# Reading an antibody interface on flavodoxin

A tryptophan sits in a loop of our target, and a cluster of hydrophobic antibody side chains leans against it. It belongs to flavodoxin, a small bacterial electron carrier. From there the site runs across a glutamate-bearing loop and onto neighbouring helices.

Here is the target: MIGVIYWSGTGNTQAMAEAIGKGIADAGQEVVVKSVSEISADEAAAFDKLALGCADMGAEQLEEMEFQPFYEALEPKLSGKKVILFGSYGWGGTWLEEWADHVRAAGGEIVADNLPVFGAPDDAALADCEGCGKTLAGA

Here is the starting antibody Fv: VH: EVTLKESGPALVKPTQTLTLTCTFSGFFSGIGIGVVGWIRQPPGKALEWLANIYGSDKKYYNPSLKNRLTISKDTSKNQVVLTMTNMDPVDTATYYCARRKVFTLAVWGQGTMVTVSS VL: DIQMTQSPSSLSASVGDRVTITCLASEDIFRRLAWYQQKPGKAPKLLIYAAIVLKSGVPSRFSGSGSGTDYTLTISSLQPEDFATYYCQQSWSDPYTFGGGTKVEIK

Modelled complex:
């Protein structure tokens, strides 16, 4: 079973999470798609494969009230897990690569290119999300 | 792309209150300032963090200075303000503001030297 | 708060030397560690984050290592521009505290 866990301010990252979940399901794998408010870090740590998504809200960091505490509790448990990262952003755009470096330092394996999307995802971006879901499922 | 600049008095007398302002310039897309910290460095000494403020207005203070520090923000002016009460000559330092990116202090102001003497 | 103990507080070295600086955290910080370089009169400059990752534009002679509580910055062949003070900083728990610094001087 694969977990797709996200925080979304305006729904953009939620749309990406749903597309990733569709890609995983289409590849024949069981998937759970949940907002960070719907799952604990301990529950998330039970998945061998994770897609983690967070909108940066222009602050170039993890969302501070819900996602950052969740990720901080999850990060020490990432060793041996296969991970993809995604999120929409308003400006900048390199923070997702820095987040991936922290995942790798914690022992997680990034198995597909990070999915940064400027603003609302268009159909091509959602297709890329589905593709990354299939990649995570087969990893 | 975001730059920070500290401003405030270069000289403060003992017992006075210091007010420092960190002003942001660069692109903003209808968001908060992000996470901003204040750090000081006495001449020839180590960096000492003072306070952090989050976009949510959550605040953290150095426990040894907590009773003397107040941090606040005004997002309409792109400013973060640090107030430090009861200044003493040992508080003479260069004061920096810095903005976090992910988990690091990636963007620093140039610093402002504050001297505390009678 | 997490205390960061940095050693040595200073060292003297020659151009071409291998330099090693150690940072000890008072508890596990799970590789949430950054290294900064500071030259006199300048603000600190980020060199390494996530304990091991070089920031873009940092020369490959710099490397970071460690896990748990023990972390190391290494300069494999010291260059004239590397004479500076180096600081570690943990980013596991707010507030993000600094080590005491290591001044690297020319011998």
């Amino acid at each position: 079973m694969i977990g797709v866990i996200y925080w979304s301010g305006t729904g953009n990252t939620q749309a990406m999470a749903e597309a990733i979940g569709k890609g995983i399901a289409d590849a024949g794998q069981e998937v759970v798609v949940k907002s960070v408010s719907e799952i604990s870090a301990d529950e998330a740590a039970a998945f061998d494969k994770l897609a983690l998504g967070c909108a940066d809200m222009g602050a170039e960091q993890l969302e501070e009230m819900e996602f950052q505490p969740f990720y901080e509790a999850l990060e020490p448990k990432l060793s041996g897990k296969k991970v993809i990262l995604f999120g929409s952003y308003g400006w900048g755009g390199t923070w997702l690569e820095e987040w991936a470096d922290h995942v790798r330092a914690a022992g997680g394996e990034i198995v597909a290119d990070n999915l940064p999307v400027f603003g609302a995802p268009d159909d091509a971006a959602l297709a890329d999300c589905e593709g990354c879901g299939k990649t995570l499922a087969g990893a | 792309e975001v730059t920070l600049k500290e401003s405030g008095p270069a000289l403060v007398k003992p017992t006075q209150t210091l007010t420092l302002t960190c002003t942001f310039s660069g692109f903003f897309s209808g968001i908060g300032i992000g996470v901003v910290g204040w750090i000081r460095q006495p001449p020839g000494k180590a960096l000492e963090w003072l306070a952090n403020i989050y976009g949510s207005d959550k605040k953290y203070y150095n426990p040894s200075l907590k009773n003397r520090l107040t941090i606040s923000k005004d997002t309409s002016k792109n400013q973060v303000v640090l107030t430090m009460t009861n200044m003493d000559p040992v508080d003479t330092a260069t004061y920096y503001c810095a903005r976090r990116k992910v988990f690091t202090l990636a963007v620093w102001g140039q610093g402002t030297m504050v001297t505390v003497s009678s | 708060d997490i205390q960061m103990t940095q050693s040595p507080s200073s060292l003297s070295a020659s151009v071409g030397d291998r330099v090693t600086i150690t940072c000890l955290a008072s508890e596990d910080i799970f590789r949430r560690l950054a290294w900064y370089q500071q030259k006199p009169g300048k603000a600190p400059k980020l060199l390494i984050y996530a304990a091991i990752v070089l920031k873009s534009g940092v020369p490959s002679r710099f490397s970071g290592s460690g896990s748990g509580t023990d972390y190391t910055l290494t300069i494999s062949s010291l260059q004239p521009e590397d004479f500076a003070t180096y600081y570690c900083q943990q980013s596991w728990s707010d507030p993000y505290t600094f080590g005491g610094g290591t001044k690297v001087e020319i011998k």

The structures and binding effects that follow may look convincing, but all are computed rather than measured. HC and LC mark the binder's heavy and light chains, each numbered sequentially. Every variant is built on the best design so far, the incumbent, and compared with it.

## 1. HC R99L

We begin in CDR-H3, where HC Arg99 forms a salt bridge with target Glu60 and a hydrogen bond to the backbone of Ala59. Variant R99L gives a large loss of predicted affinity. No reliable complex emerges, but leucine can make neither interaction, which is the likely cost. We keep arginine.

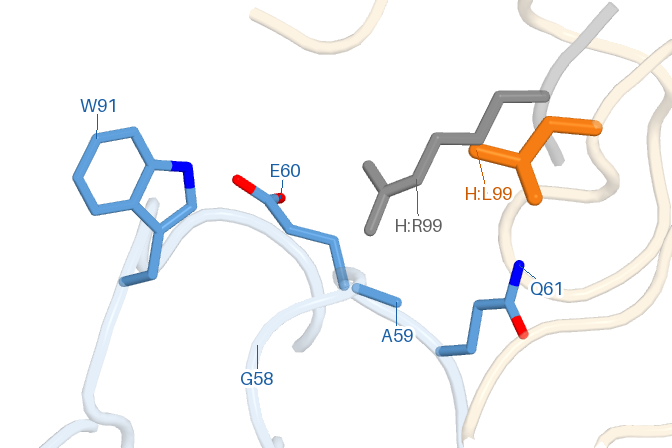
HC R99L beside target Ala59 and Glu60, with the old side chain gray, the new one orange and target residues blue. Dashes in these pictures mark polar contacts in a single prediction; the discussion ignores those that don't recur across predictions.

## 2. HC V102A

Further along CDR-H3, HC Val102 shares a backbone-to-backbone hydrogen bond with target Glu60. We assess V102A, and its modelled binding is weaker than the incumbent's. Its pose is uncertain. Alanine retains the backbone groups, so the loss probably comes from removing nonpolar bulk. Valine stays.

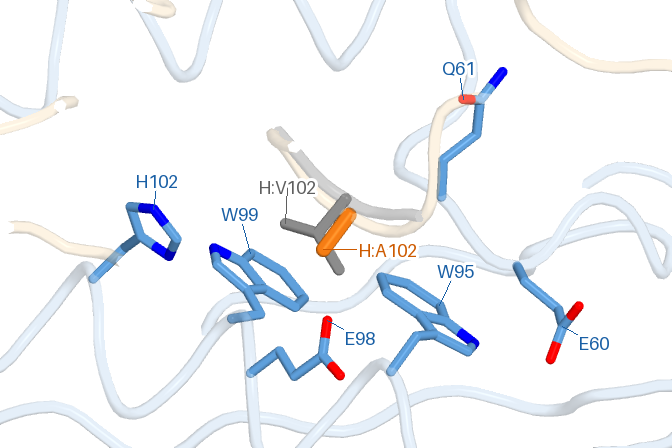
HC V102A with target Glu60, Trp95 and Trp99.

## 3. HC V102T

V102T gives the same position, backbone-bonded to target Glu60, a hydroxyl in place of a methyl. The computed binding verdict: worsened. We have no dependable structure to inspect. Since threonine is about valine's size, the result suggests that polarity is unwelcome here, and we drop the mutation.

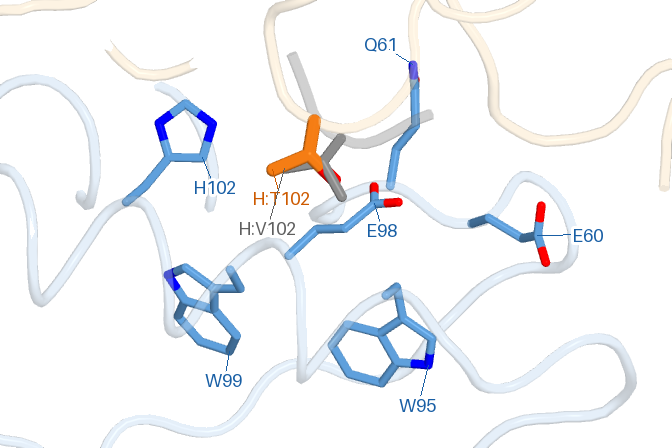
HC V102T with target Glu60, Trp95 and Trp99.

## 4. HC S56E

In CDR-H2, HC Ser56 hydrogen-bonds to target Glu64 through backbone and side chain, and rests against Glu64 and Met65. In the S56E variant, predicted recognition of the target is poorer than in the incumbent. The placement is unresolved, but a carboxylate next to Glu64 would plausibly be repelled. Serine remains.

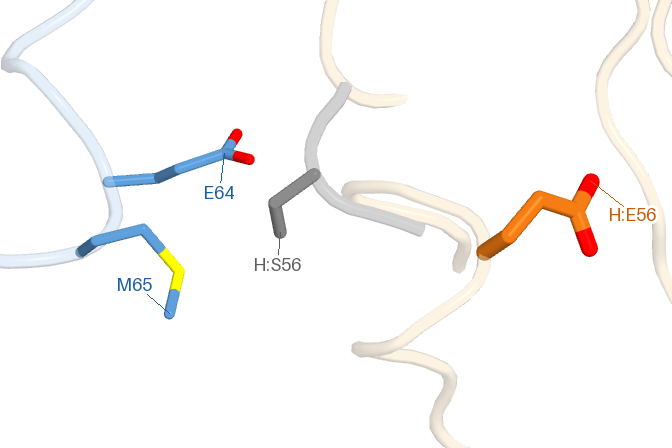
HC S56E overlaid on the incumbent's pose, with target Glu64 and Met65.

## 5. HC V102I

We return to HC Val102 and its backbone bond to target Glu60. Variant V102I comes out near parity in predicted affinity. Isoleucine keeps that bond and now meets target Gln61, Leu62, Trp95, Glu98 and Trp99. The contacts do not explain why this extra packing brings no clear benefit. The incumbent stands.

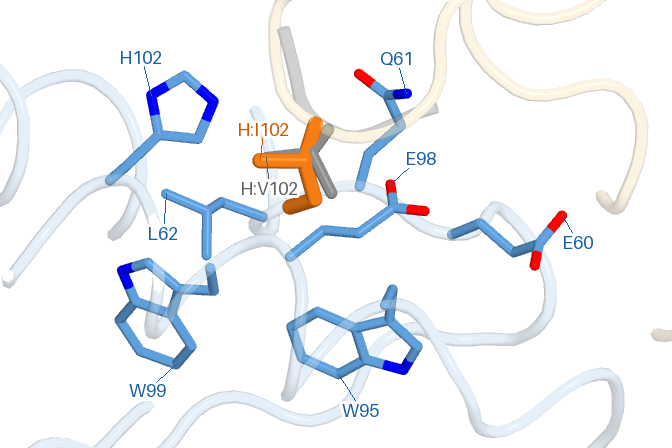
HC V102I among target Glu60, Gln61, Leu62, Trp95, Glu98 and Trp99.

## 6. HC Y54E

HC Tyr54, in CDR-H2, lies against target Glu64. For Y54E, binding is expected to be weaker than the incumbent's. Without a trustworthy pose we can only infer the cause: a broad aromatic surface is gone, and a negative charge arrives beside another. We retain tyrosine.

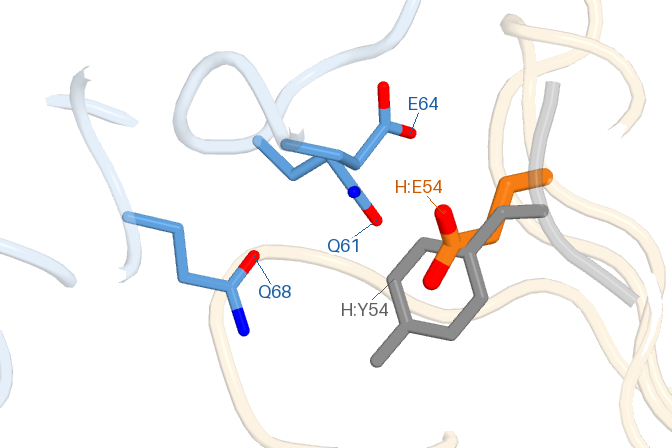
HC Y54E with target Gln61, Glu64 and Gln68.

## 7. HC K101E

HC Lys101 in CDR-H3 makes salt bridges with target Glu60 and Glu98, hydrogen-bonds to Thr94 and lies along Trp95. The verdict on predicted binding for K101E: greatly worsened. The variant finds no convincing pose. Reversing the charge between those glutamates presumably turns attraction into repulsion, so lysine stays.

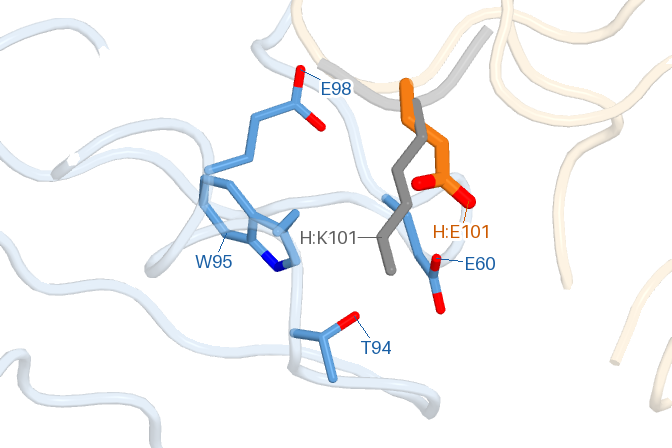
HC K101E with target Glu60, Thr94, Trp95 and Glu98.

## 8. HC S56D

S56D replaces HC Ser56, the hydrogen-bonding partner of target Glu64, with aspartate. Modelled recognition is far poorer than in the incumbent, and the complex is ill defined. Both acids fare badly here, perhaps because the shorter one shares glutamate's charge and has even less freedom to swing it away. We keep serine.

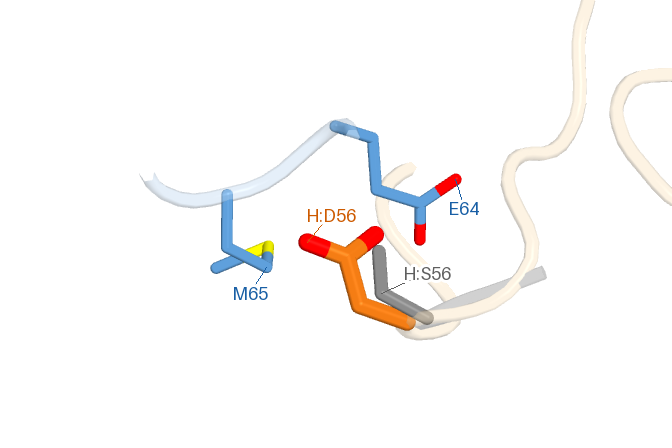
HC S56D overlaid on the incumbent's pose, with target Glu64 and Met65.

## 9. HC S29M

Now we visit our opening tryptophan, target Trp91, which HC Ser29 in CDR-H1 only grazes. Variant S29M brings a large loss of predicted affinity and is set aside. There is no reliable pose, and so faint a contact does not explain the result. Methionine might crowd the site or disturb the shape of CDR-H1.

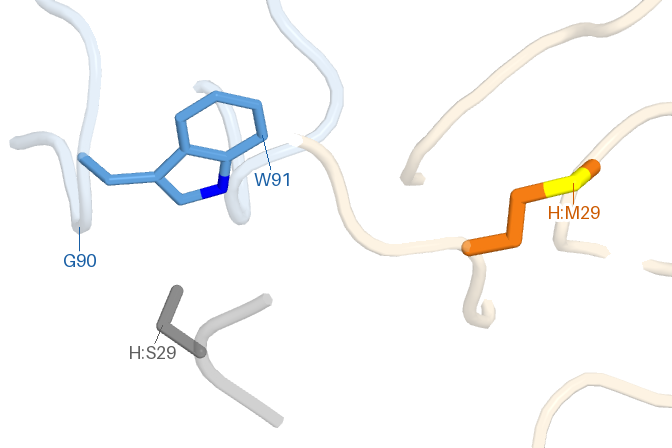
HC S29M overlaid on the incumbent's pose, with target Gly90 and Trp91.

## 10. HC F103R

HC Phe103 in CDR-H3 nestles against target Leu62, Tyr71 and His102. When we assess F103R, computed binding is much weaker than the incumbent's, with no settled arrangement of the partners. Although acidic residues lie nearby, this patch probably needs a nonpolar ring and tolerates a buried charge poorly. Phenylalanine remains.

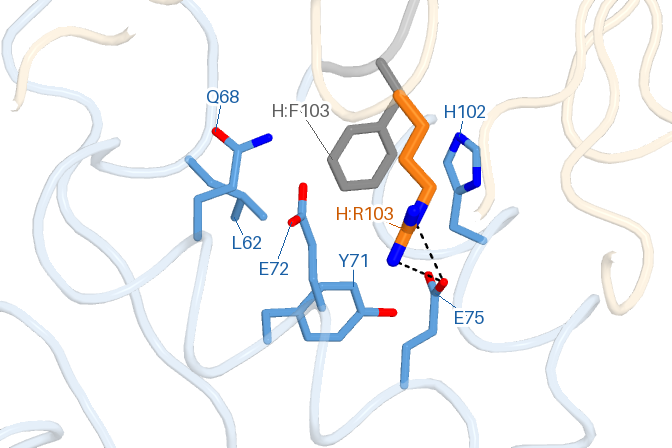
HC F103R with target Leu62, Tyr71, Glu72, Glu75 and His102.

## 11. HC K101R

K101R puts a different cation at HC Lys101, which bridges target Glu60 and Glu98. The predicted binding verdict: roughly steady. Arginine touches both glutamates but keeps only the Glu98 salt bridge, and the Thr94 and Trp95 contacts disappear. Taken with K101E, this suggests that positive charge matters more than exact geometry. Lysine carries forward.

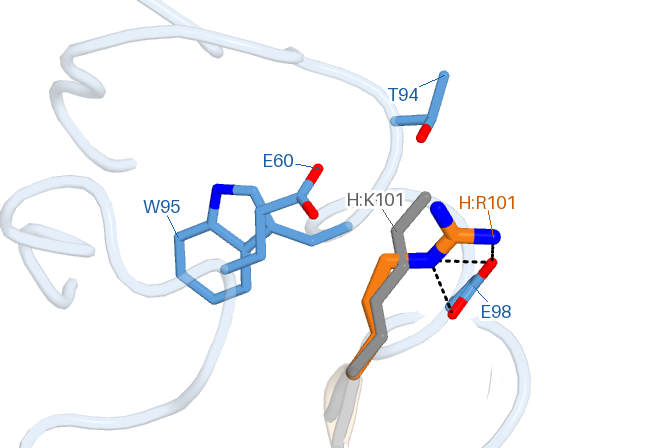
HC K101R with target Glu60, Thr94, Trp95 and Glu98.

## 12. HC R99I

R99I places a branched hydrocarbon where HC Arg99 engages target Glu60 and the Ala59 backbone. In this variant, predicted recognition is far poorer than in the incumbent. No credible complex appears. As with leucine, losing the charge and hydrogen-bond donors is the likely reason, and arginine stays.

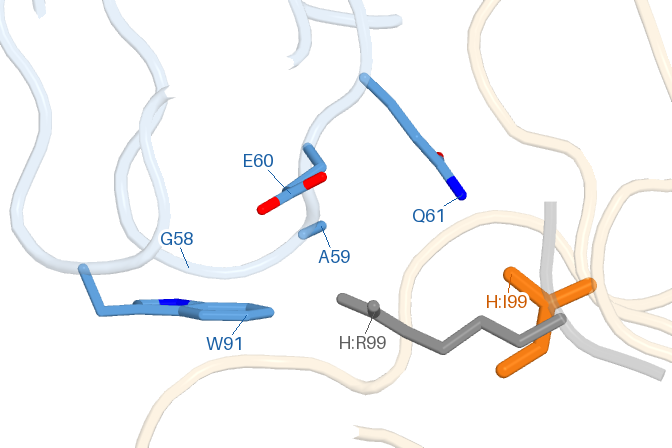
HC R99I with target Gly58, Ala59, Glu60, Gln61 and Trp91.

## 13. HC V102L

Next, leucine replaces HC Val102, whose backbone pairs with that of target Glu60. Variant V102L gives a large gain in predicted affinity and becomes the incumbent.

The backbone bond survives, and leucine settles against target Leu62, Trp95, Glu98 and Trp99, while elsewhere HC Val2 loses touch with target Trp91. Filling this largely hydrophobic pocket probably helps, consistent with the losses for alanine and threonine. Yet isoleucine reaches these residues too without a gain, so shape seems to matter. Leucine branches one carbon farther from the backbone and may fit more comfortably.

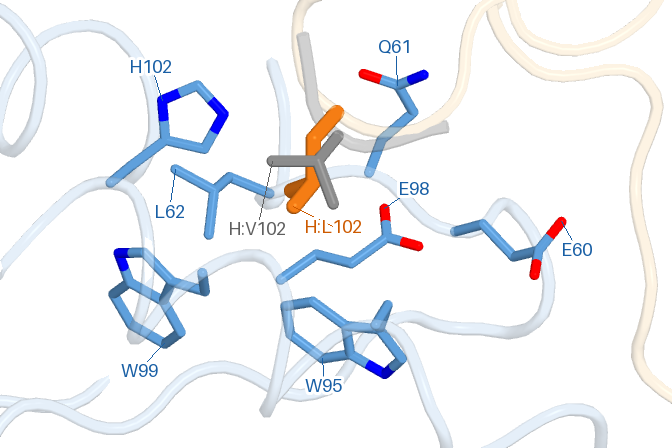
HC V102L among target Glu60, Leu62, Trp95, Glu98 and Trp99.

## 14. LC V53K

On the light chain, LC Val53 in CDR-L2 rests against target Asp101. We assess V53K, and its modelled binding is much weaker than the new incumbent's. The pose is uncertain, and charge alone would suggest the opposite result. Lysine may be too long for the space, or pay more to shed water than it recovers. We keep valine.

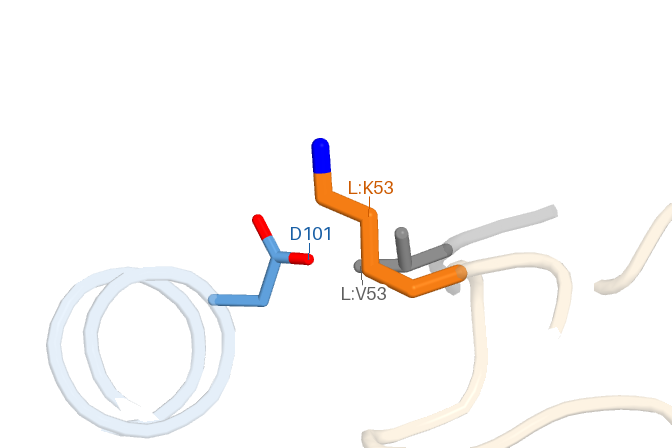
LC V53K beside target Asp101.

## 15. LC W92R

LC Trp92 in CDR-L3 leans on target Pro76. The computed binding verdict for W92R: greatly improved, making this variant the incumbent.

Arginine gives up the proline contact and forms a salt bridge with target Glu72, along with a hydrogen bond to its backbone. Elsewhere, the backbone bond from HC Gly55 to target Glu64 is lost. A long, positive hydrogen-bond donor seems to suit this acidic helix well enough to outweigh those losses.

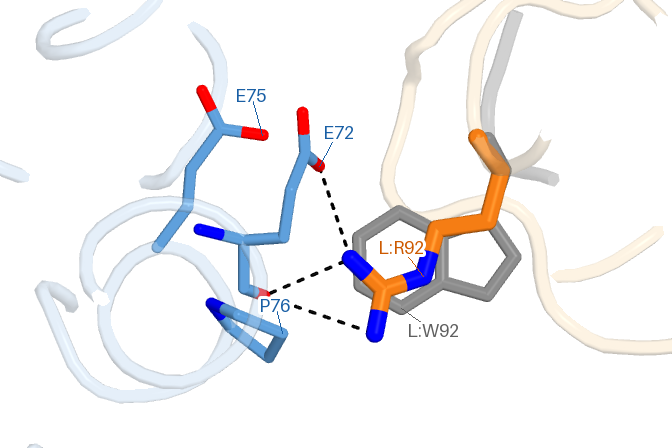
LC W92R with target Glu72, Glu75 and Pro76.

## 16. LC R32Y

LC Arg32 in CDR-L1 forms salt bridges with target Glu72 and Glu75 and presses against the latter. In the R32Y variant, predicted recognition is poorer than in the incumbent.

Tyrosine still touches Glu75 and hydrogen-bonds to it, but the salt bridges vanish, as does the one between LC Arg92 and target Glu72. HC Leu102 also loses a backbone bond to target Gln61. In exchange, HC Gly55 regains its bond to target Glu64, and HC Arg100 gains hydrogen bonds to target Gln61 and Gln68. These apparently cannot replace the charge pairing, so arginine stays.

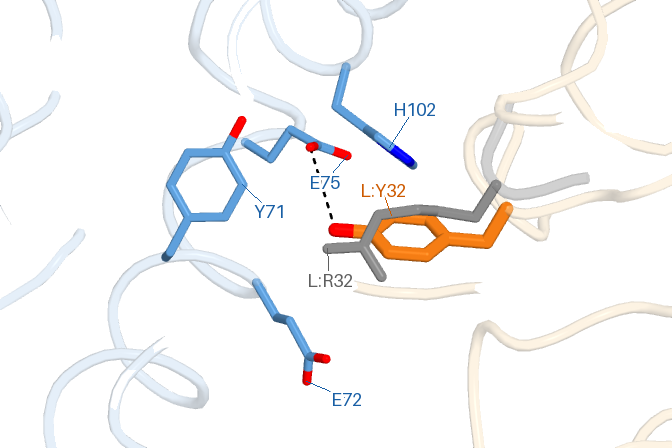
LC R32Y with target Tyr71, Glu72, Glu75 and His102.

## The resulting design

The best design overall carries HC V102L and LC W92R, and its predicted binding is far better than the starting antibody's. Its interface is modelled with confidence.

Here is its sequence: VH: EVTLKESGPALVKPTQTLTLTCTFSGFFSGIGIGVVGWIRQPPGKALEWLANIYGSDKKYYNPSLKNRLTISKDTSKNQVVLTMTNMDPVDTATYYCARRKLFTLAVWGQGTMVTVSS VL: DIQMTQSPSSLSASVGDRVTITCLASEDIFRRLAWYQQKPGKAPKLLIYAAIVLKSGVPSRFSGSGSGTDYTLTISSLQPEDFATYYCQQSRSDPYTFGGGTKVEIK

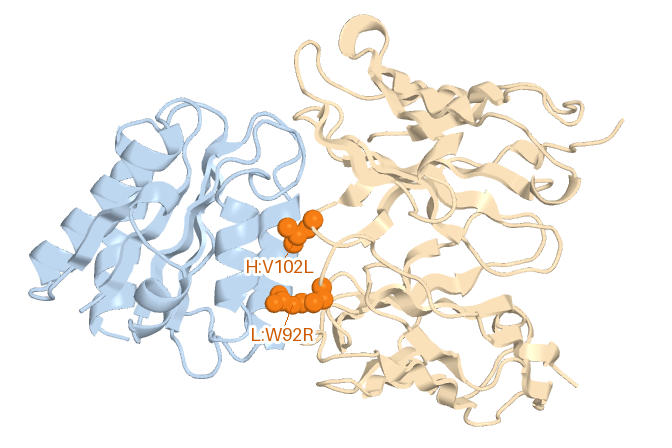
The whole final complex, with flavodoxin pale blue, the binder pale orange, and HC Leu102 and LC Arg92 as orange spheres.

## What flavodoxin asks of a binder

The predictions favor a hydrophobic centre flanked by well-placed positive charges. At the centre, HC 102 does best with leucine against target Leu62, Trp95 and Trp99, and HC 103 prefers phenylalanine to arginine. Beside them, HC 99 favors arginine for target Glu60, while HC 101 accepts lysine or arginine for target Glu98. On the light chain, arginines at LC 32 and LC 92 suit the helix bearing target Glu72 and Glu75.

The same predictions argue against acids at HC 54, 56 and 101, aliphatic replacements at HC 99, and small or polar residues at HC 102. Positive charge is not welcome everywhere, since LC 53 does better with valine than lysine even beside a target aspartate. And next to target Trp91, where we began, they favor keeping the small serine at HC 29 over a bulkier methionine.